# Interface mutations in a nanobody designed against MlaB

The starting design is a 119-residue nanobody whose three CDR loops rest on a surface of loops, strands and helical residues. Its target is MlaB, a putative phospholipid ABC transporter-binding protein from Morganellaceae. All structures and binding effects described here are computed; none is measured.

Target sequence: MGESLIWEKTGQTLILKGALDRDSLLPLWQQKEKLLADIDSINVSKLEYVDSTGLALLVRFKHHMQKRGDKLHFSGIDERLNTLITLYDLQEMIIDS

Starting nanobody: EVQLVESGGGLVQPGGSLRLSCAASGFTFSKTSMSWVRQAPGKGLEWIGRIYTDGDADYNPSLQSLVTISRDNSKNTLYLQMNSLRAEDTATYYCARLRRRFWGPDDYWGQGTTVTVSS

Predicted structure:
């Protein structure tokens, strides 16, 4: 099972699965406008691997929603992912609004 | 069909508390973000907050100290707890399924429940 990224939309939540990293994120980025039009949250509980480039994509998605006067909520952040967010000094950009 | 039915409004004294409920049907409530909005007599709509499917909520900063939004996905019910109520909190309170923080064509609204804060 490679380091692919898979996603599905359930209601207003985008669920990410697999790896979100430099090598896997491009297809998700290419669909940014379509995906963000209909969601208010991204669930990351099923991500097995995330690197700093993957986290930067999530920050970019959050910023995109903020420019439209709205918020993008992140759910399913476990201890492992929270450690990575802290390591990259991104708590305010991902966790705090 | 989507139905949202608010309840729990009524007369409350200044400084009092009240919990509003919203019964939801016709959609998968547990997968849907929900919002509360209010309208004071003669005023425009004021967004109160939104609760996500995981139970976290965002609030209008001007109301954040007065309100708490919660949900019970097993009962398809949305709640608004209001504390330290003031006369200016007199309004019709709506349960809503809003796609965004601002209202639009694909939104669903309840009929509203009226809260009157008066001695």

Numbering is sequential along each chain rather than by an antibody scheme, and residues belong to the nanobody unless labelled as the target's.

In CDR1, Lys31 rests against target Thr10, and Ser33 hydrogen-bonds to target Gln12 and Asp40. In CDR2, Tyr52, Asp54 and Asp56 gather around target His73, while salt bridges join Arg50 to target Asp40 and Asp70, and Asp58 to target Lys71. In CDR3, Arg99 and Arg100 pair with target Asp38 and Asp70, respectively, and the Arg101 backbone hydrogen-bonds to target Asp70.

## Step 1

With p.Lys31Asp and p.Arg101Val, affinity is predicted to decrease. The first reverses the charge beside target Thr10, and the second removes a positive charge near target Asp70. The variant cannot be placed reliably, so its contacts are unknown. The starting design remains the running best.

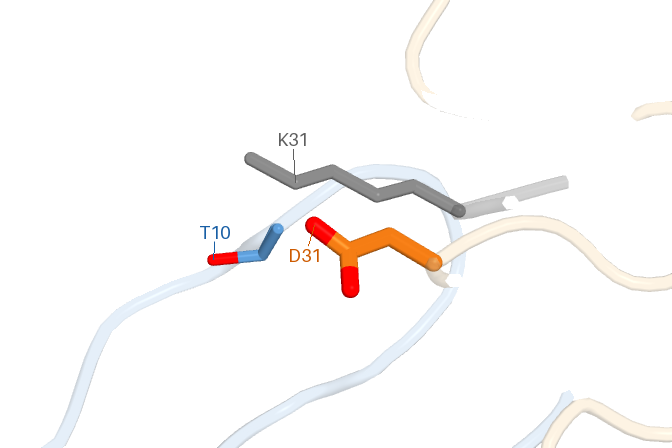
Position 31 (p.Lys31Asp) beside target Thr10, with the old side chain gray, the new one orange and target residues blue. These views use one predicted model apiece and draw its polar contacts as dashes; some don't hold up in repeat predictions, and the text doesn't count them.

## Step 2

The predicted effect of p.Arg101Val alone is detrimental. No dependable binding geometry emerges, and the mutation is dropped. Although Arg101 bonds to target Asp70 through its backbone, its side chain appears to matter, perhaps by complementing the nearby negative charge or supporting the loop's shape.

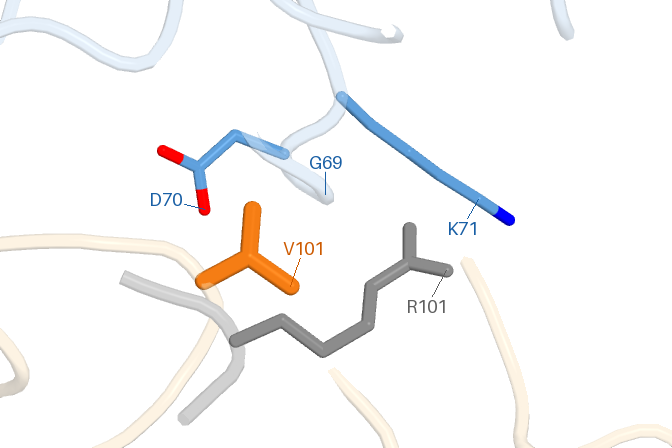
Mutation p.Arg101Val near target Gly69, Asp70 and Lys71.

## Step 3

After p.Lys31Asp, p.Arg101Val and p.Phe102Tyr, modelled affinity is reduced. Phe102 only grazes target Arg68, and giving it a hydroxyl does not rescue the pair from step 1. Placement is again uncertain. Valine at 101 could suffice to explain the loss, and nothing is retained.

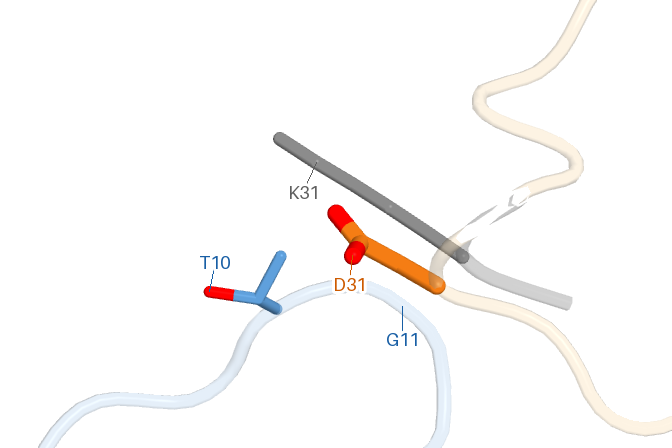
Mutation p.Lys31Asp with target Thr10 and Gly11.

## Step 4

The variant carrying p.Ser33Asn, p.Arg99Tyr and p.Arg101Gln is predicted to be affinity-lowering. Tyrosine cannot reproduce the salt bridge to target Asp38, glutamine removes another positive charge, and asparagine may crowd the serine's site by target Gln12 and Asp40. Without a trustworthy structure these remain inferences. The running best stands.

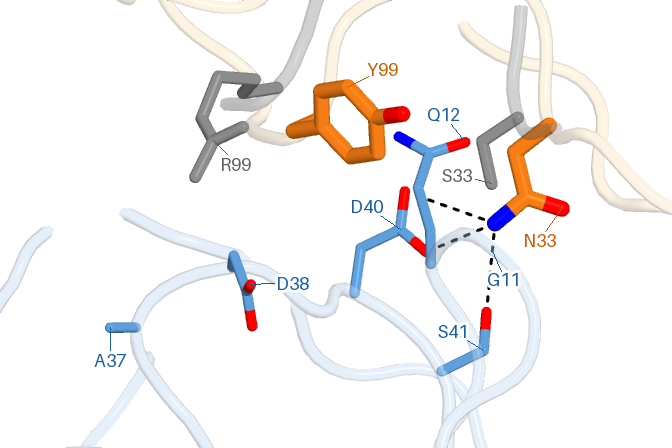
Mutations p.Arg99Tyr and p.Ser33Asn with target Gln12, Asp38 and Asp40.

## Step 5

Given p.Thr32Tyr, p.Tyr52Leu and p.Arg101Trp, affinity is expected to fall. Position 32, scarcely touching target Gln12, gains a ring, while position 52 loses the ring that lies against target Asp40 and His73. Position 101 becomes bulky and neutral. The model settles on no clear arrangement, and all three are discarded.

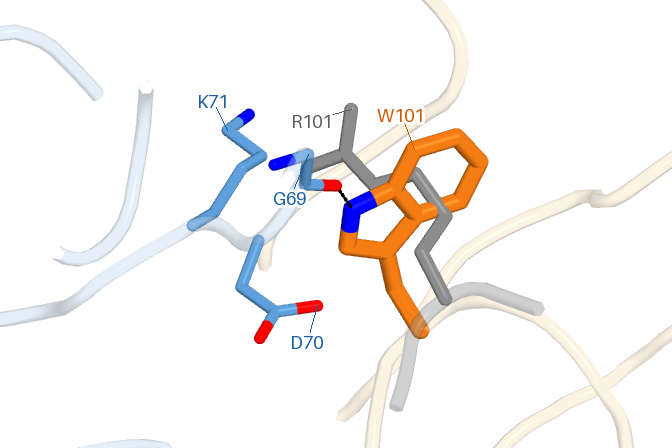
Mutation p.Arg101Trp beside target Gly69, Asp70 and Lys71.

## Step 6

The computed effect of p.Arg101Leu on binding is unfavorable. Leucine lacks valine's branching next to the backbone, yet it too leaves the complex poorly defined. This suggests that the cost lies in losing arginine near target Asp70 more than in valine's particular shape. Arg101 stays.

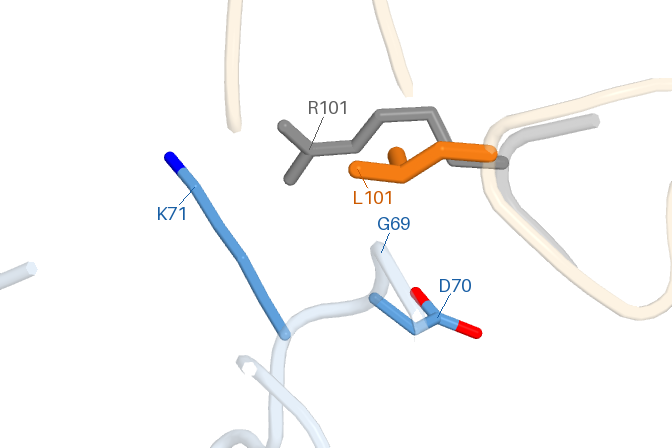
Mutation p.Arg101Leu with target Gly69, Asp70 and Lys71.

## Step 7

After p.Lys31Asp, p.Thr32Tyr and p.Phe102Tyr, predicted affinity is greatly improved. Asp31 keeps the contact with target Thr10 and adds a backbone-to-backbone hydrogen bond with target Gln12. Tyr32 lies against target Gly11 and Gln12, a loop that threonine hardly reaches, and the Leu98 backbone also gains a hydrogen bond to target Gln12. Tyr102 still only brushes target Arg68.

A broad ring suits the exposed backbone around a glycine, so a closer CDR1 fit is a plausible cause, although no mutation is isolated. All three enter the running best.

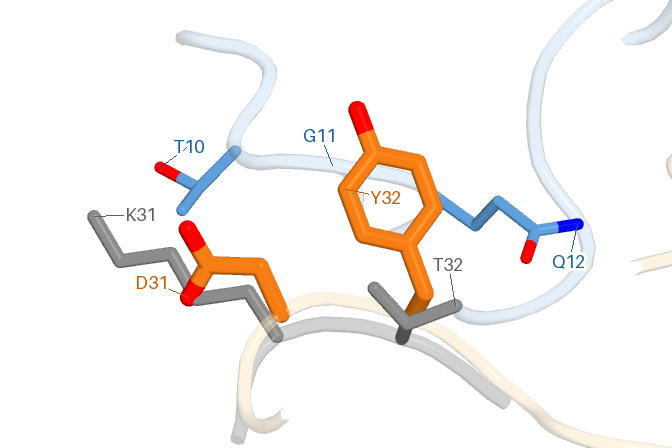
Mutations p.Lys31Asp and p.Thr32Tyr with target Thr10, Gly11 and Gln12.

## Step 8

The combination of p.Tyr52Asn, p.Thr53Val and p.Asp54Thr is modelled as strongly affinity-lowering. In the running best, Tyr52 and Asp54 both press against target His73, with Asp54 hydrogen-bonding to it, whereas Thr53 is peripheral. Losing the ring and carboxylate together probably undermines this patch, though no reliable structure confirms it. The variant is set aside.

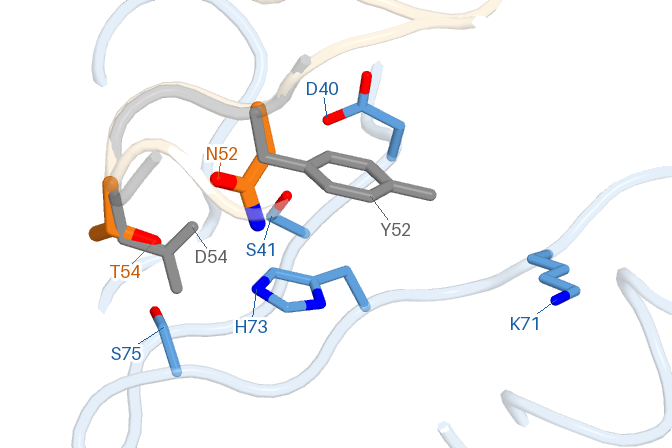
Mutations p.Tyr52Asn and p.Asp54Thr overlaid on the earlier pose, with target Asp40, His73 and Ser75.

## Step 9

With p.Thr53Ala, affinity is predicted to increase. Threonine and alanine alike make only glancing contact with target Thr13, so the local contacts do not explain the gain. Elsewhere, Arg100 picks up packing against target Asp70, possibly through a small shift in seating. Ala53 is carried forward.

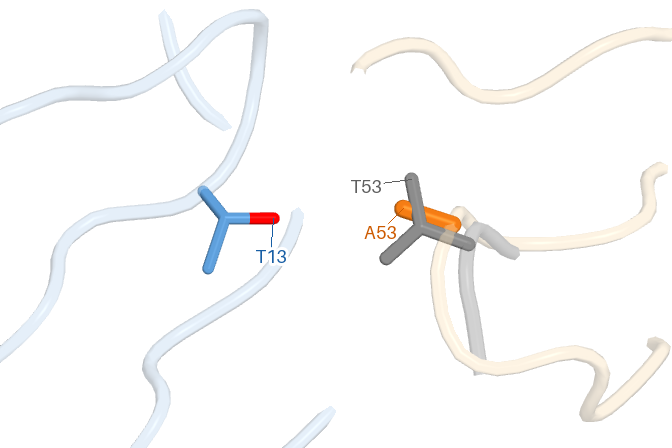
Mutation p.Thr53Ala beside target Thr13.

## Step 10

The predicted effect of p.Ser33Arg, p.Arg99Tyr and p.Arg100Phe is severely detrimental. Neutral rings replace the arginines that form salt bridges to target Asp38 and Asp70, and a long side chain replaces the small serine bonded to target Asp40. The new charge at 33 evidently does not compensate. No credible docking arrangement results, and the running best is unchanged.

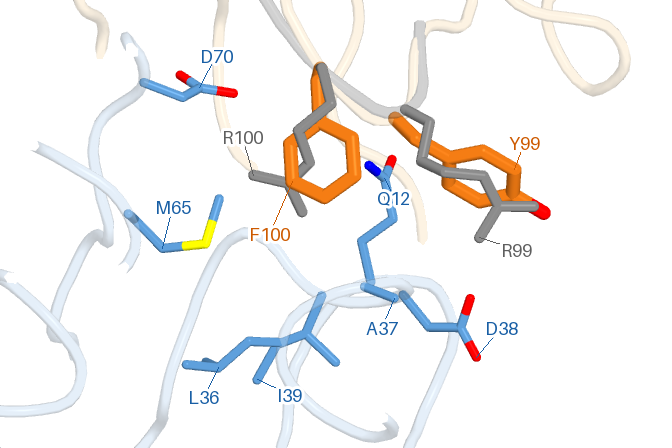
Mutations p.Arg100Phe and p.Arg99Tyr overlaid on the earlier pose, with target Asp38, Met65 and Asp70.

## Step 11

After p.Asp56Leu and p.Leu98Met, computed affinity is improved. Leu56 keeps the contact with target His73 and also reaches target Asp96, where a neutral side chain may fit without the repulsion an aspartate would meet. Met98 preserves the backbone hydrogen bond to target Gln12, and Asp58 gains packing against target Lys71. Both mutations join the running best, their separate contributions unresolved.

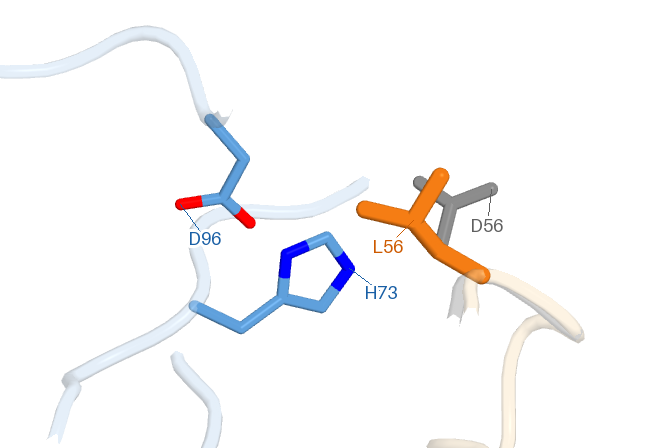
Mutation p.Asp56Leu with target His73 and Asp96.

## Step 12

The variant with p.Arg50Tyr, p.Tyr52Gln and p.Asp58Gln is predicted to be sharply affinity-lowering. It removes the charges that pair Arg50 with target Asp70 and Asp58 with target Lys71, along with the ring against target Asp40 and His73. Its placement is unresolved, plausibly because CDR2 loses both charge and shape complementarity. None is kept.

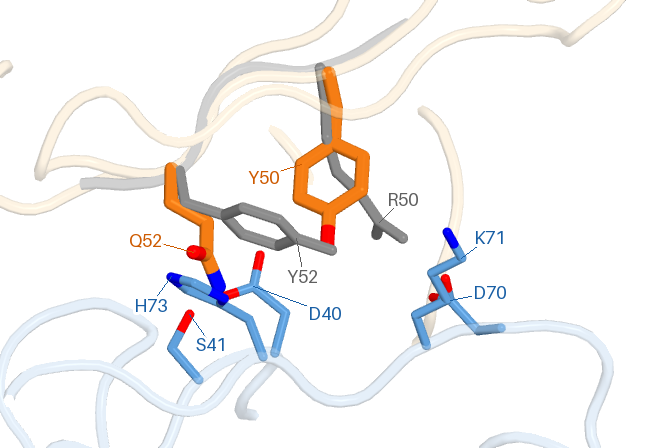
Mutations p.Tyr52Gln and p.Arg50Tyr overlaid on the earlier pose, with target Asp40, Asp70 and His73.

## Step 13

In the event of p.Tyr32Asn and p.Leu56Gln, affinity is expected to decrease. The smaller Asn32 only skims target Gly11 and Gln12, while Gln56 holds target His73 but loses target Asp96. Hydrogen bonds also disappear between Asp31 and target Gln12, and between Tyr102 and the backbone of target Arg68, a bond the running best has by now acquired. Looser packing may therefore unsettle other contacts. Tyr32 and Leu56 remain.

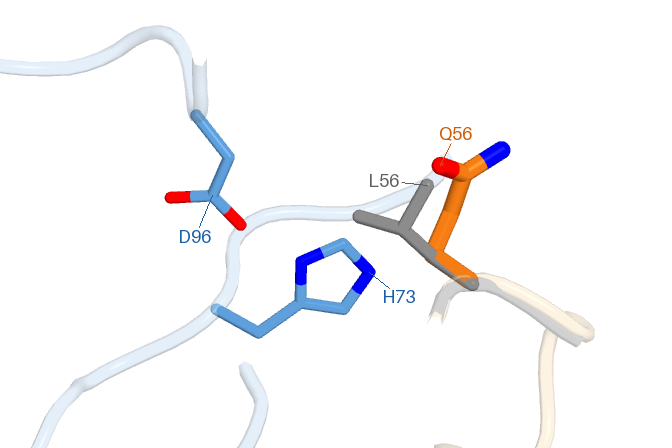
Mutation p.Leu56Gln with target His73 and Asp96.

## Step 14

The modelled effect of p.Ser33Gln, p.Arg101Tyr and p.Tyr102Phe on binding is highly detrimental. Phenylalanine lacks the hydroxyl to bond with the backbone of target Arg68, tyrosine removes the charge beside target Asp70, and glutamine may be too long for the serine's site. The complex is too uncertain to show which matters most, and the variant is dropped.

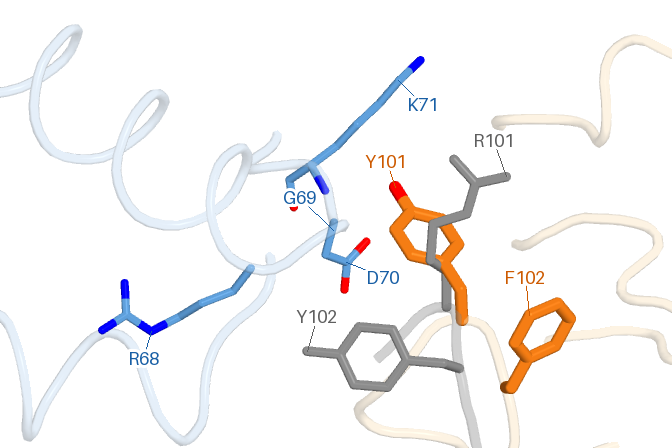
Mutations p.Arg101Tyr and p.Tyr102Phe overlaid on the earlier pose, with target Arg68, Gly69 and Asp70.

## Step 15

After p.Asp31Ser and p.Leu56Asp, predicted affinity is reduced. Ser31 retains both the packing against target Thr10 and the backbone bond with target Gln12. Asp56 still meets target His73 but no longer contacts the like-charged target Asp96. This points toward position 56, consistent with step 11, without excluding a cost at 31. The running best holds.

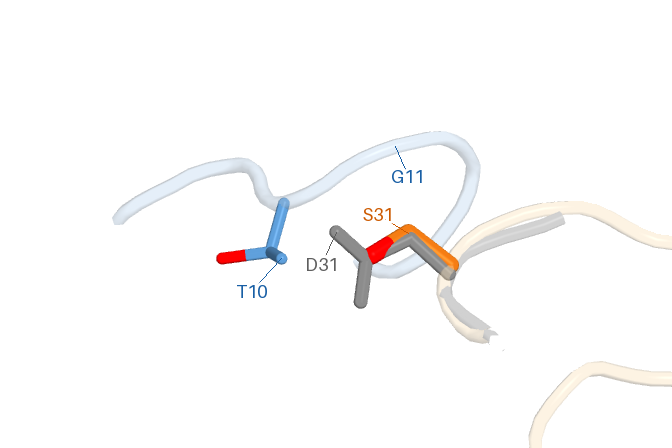
Mutation p.Asp31Ser beside target Thr10 and Gly11.

## Step 16

The variant combining p.Leu56Asp, p.Asp58Asn and p.Arg101Leu is computed to be strongly affinity-lowering. Asp56 loses target Asp96, Asn58 trades the salt bridge with target Lys71 for a hydrogen bond, and Leu101 touches target Asp70 without the backbone bond. Arg100 leaves target Met65 and nears the like-charged target Arg68, to which Tyr102 no longer bonds. New links from Arg50 to target Asp40 and from Arg99 to target Ala37 apparently cannot offset this, and the variant is not kept.

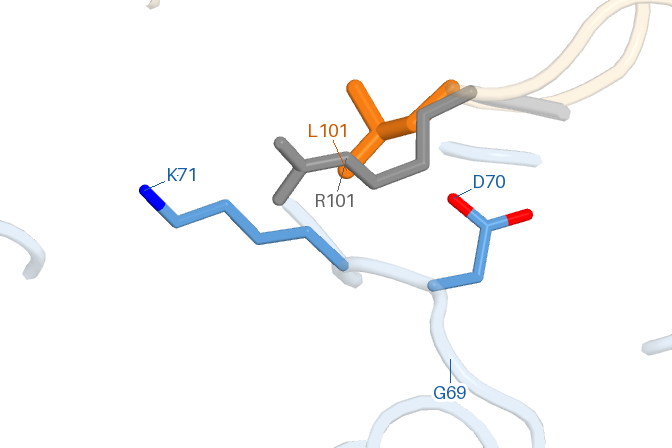
Mutation p.Arg101Leu near target Gly69, Asp70 and Lys71.

## The resulting design and what MlaB favors

The overall best is the design from step 11, carrying p.Lys31Asp, p.Thr32Tyr, p.Thr53Ala, p.Asp56Leu, p.Leu98Met and p.Phe102Tyr. It is predicted to bind far better than the start, with a confidently modelled interface.

Final nanobody: EVQLVESGGGLVQPGGSLRLSCAASGFTFSDYSMSWVRQAPGKGLEWIGRIYADGLADYNPSLQSLVTISRDNSKNTLYLQMNSLRAEDTATYYCARMRRRYWGPDDYWGQGTTVTVSS

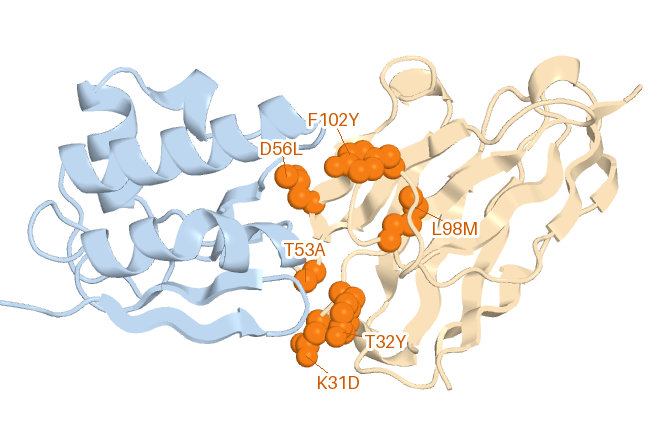
The final complex, with the target pale blue, the nanobody pale orange and side chains that differ from the start as orange spheres.

The predictions favor a charge-matched core: arginines at 50 and 100 for target Asp70, arginine at 99 for target Asp38, and aspartate at 58 for target Lys71. Arginine is also preferred at 101, where valine and leucine each lower predicted affinity on their own.

Around this core, they favor tyrosine at 32 against target Gly11 and Gln12, a small hydrogen-bonding serine at 33, and Tyr52 and Asp54 against target His73. Leucine at 56 suits the surface spanning target His73 and Asp96, Tyr102 offers a hydroxyl to the backbone of target Arg68, and alanine is preferred to threonine at 53.

They disfavor neutralizing the CDR3 arginines or the CDR2 salt bridges, enlarging Ser33, removing the ring at 52, and placing an acid at 56. Apart from positions 53 and 101, these preferences are inferred from mutations made in combination.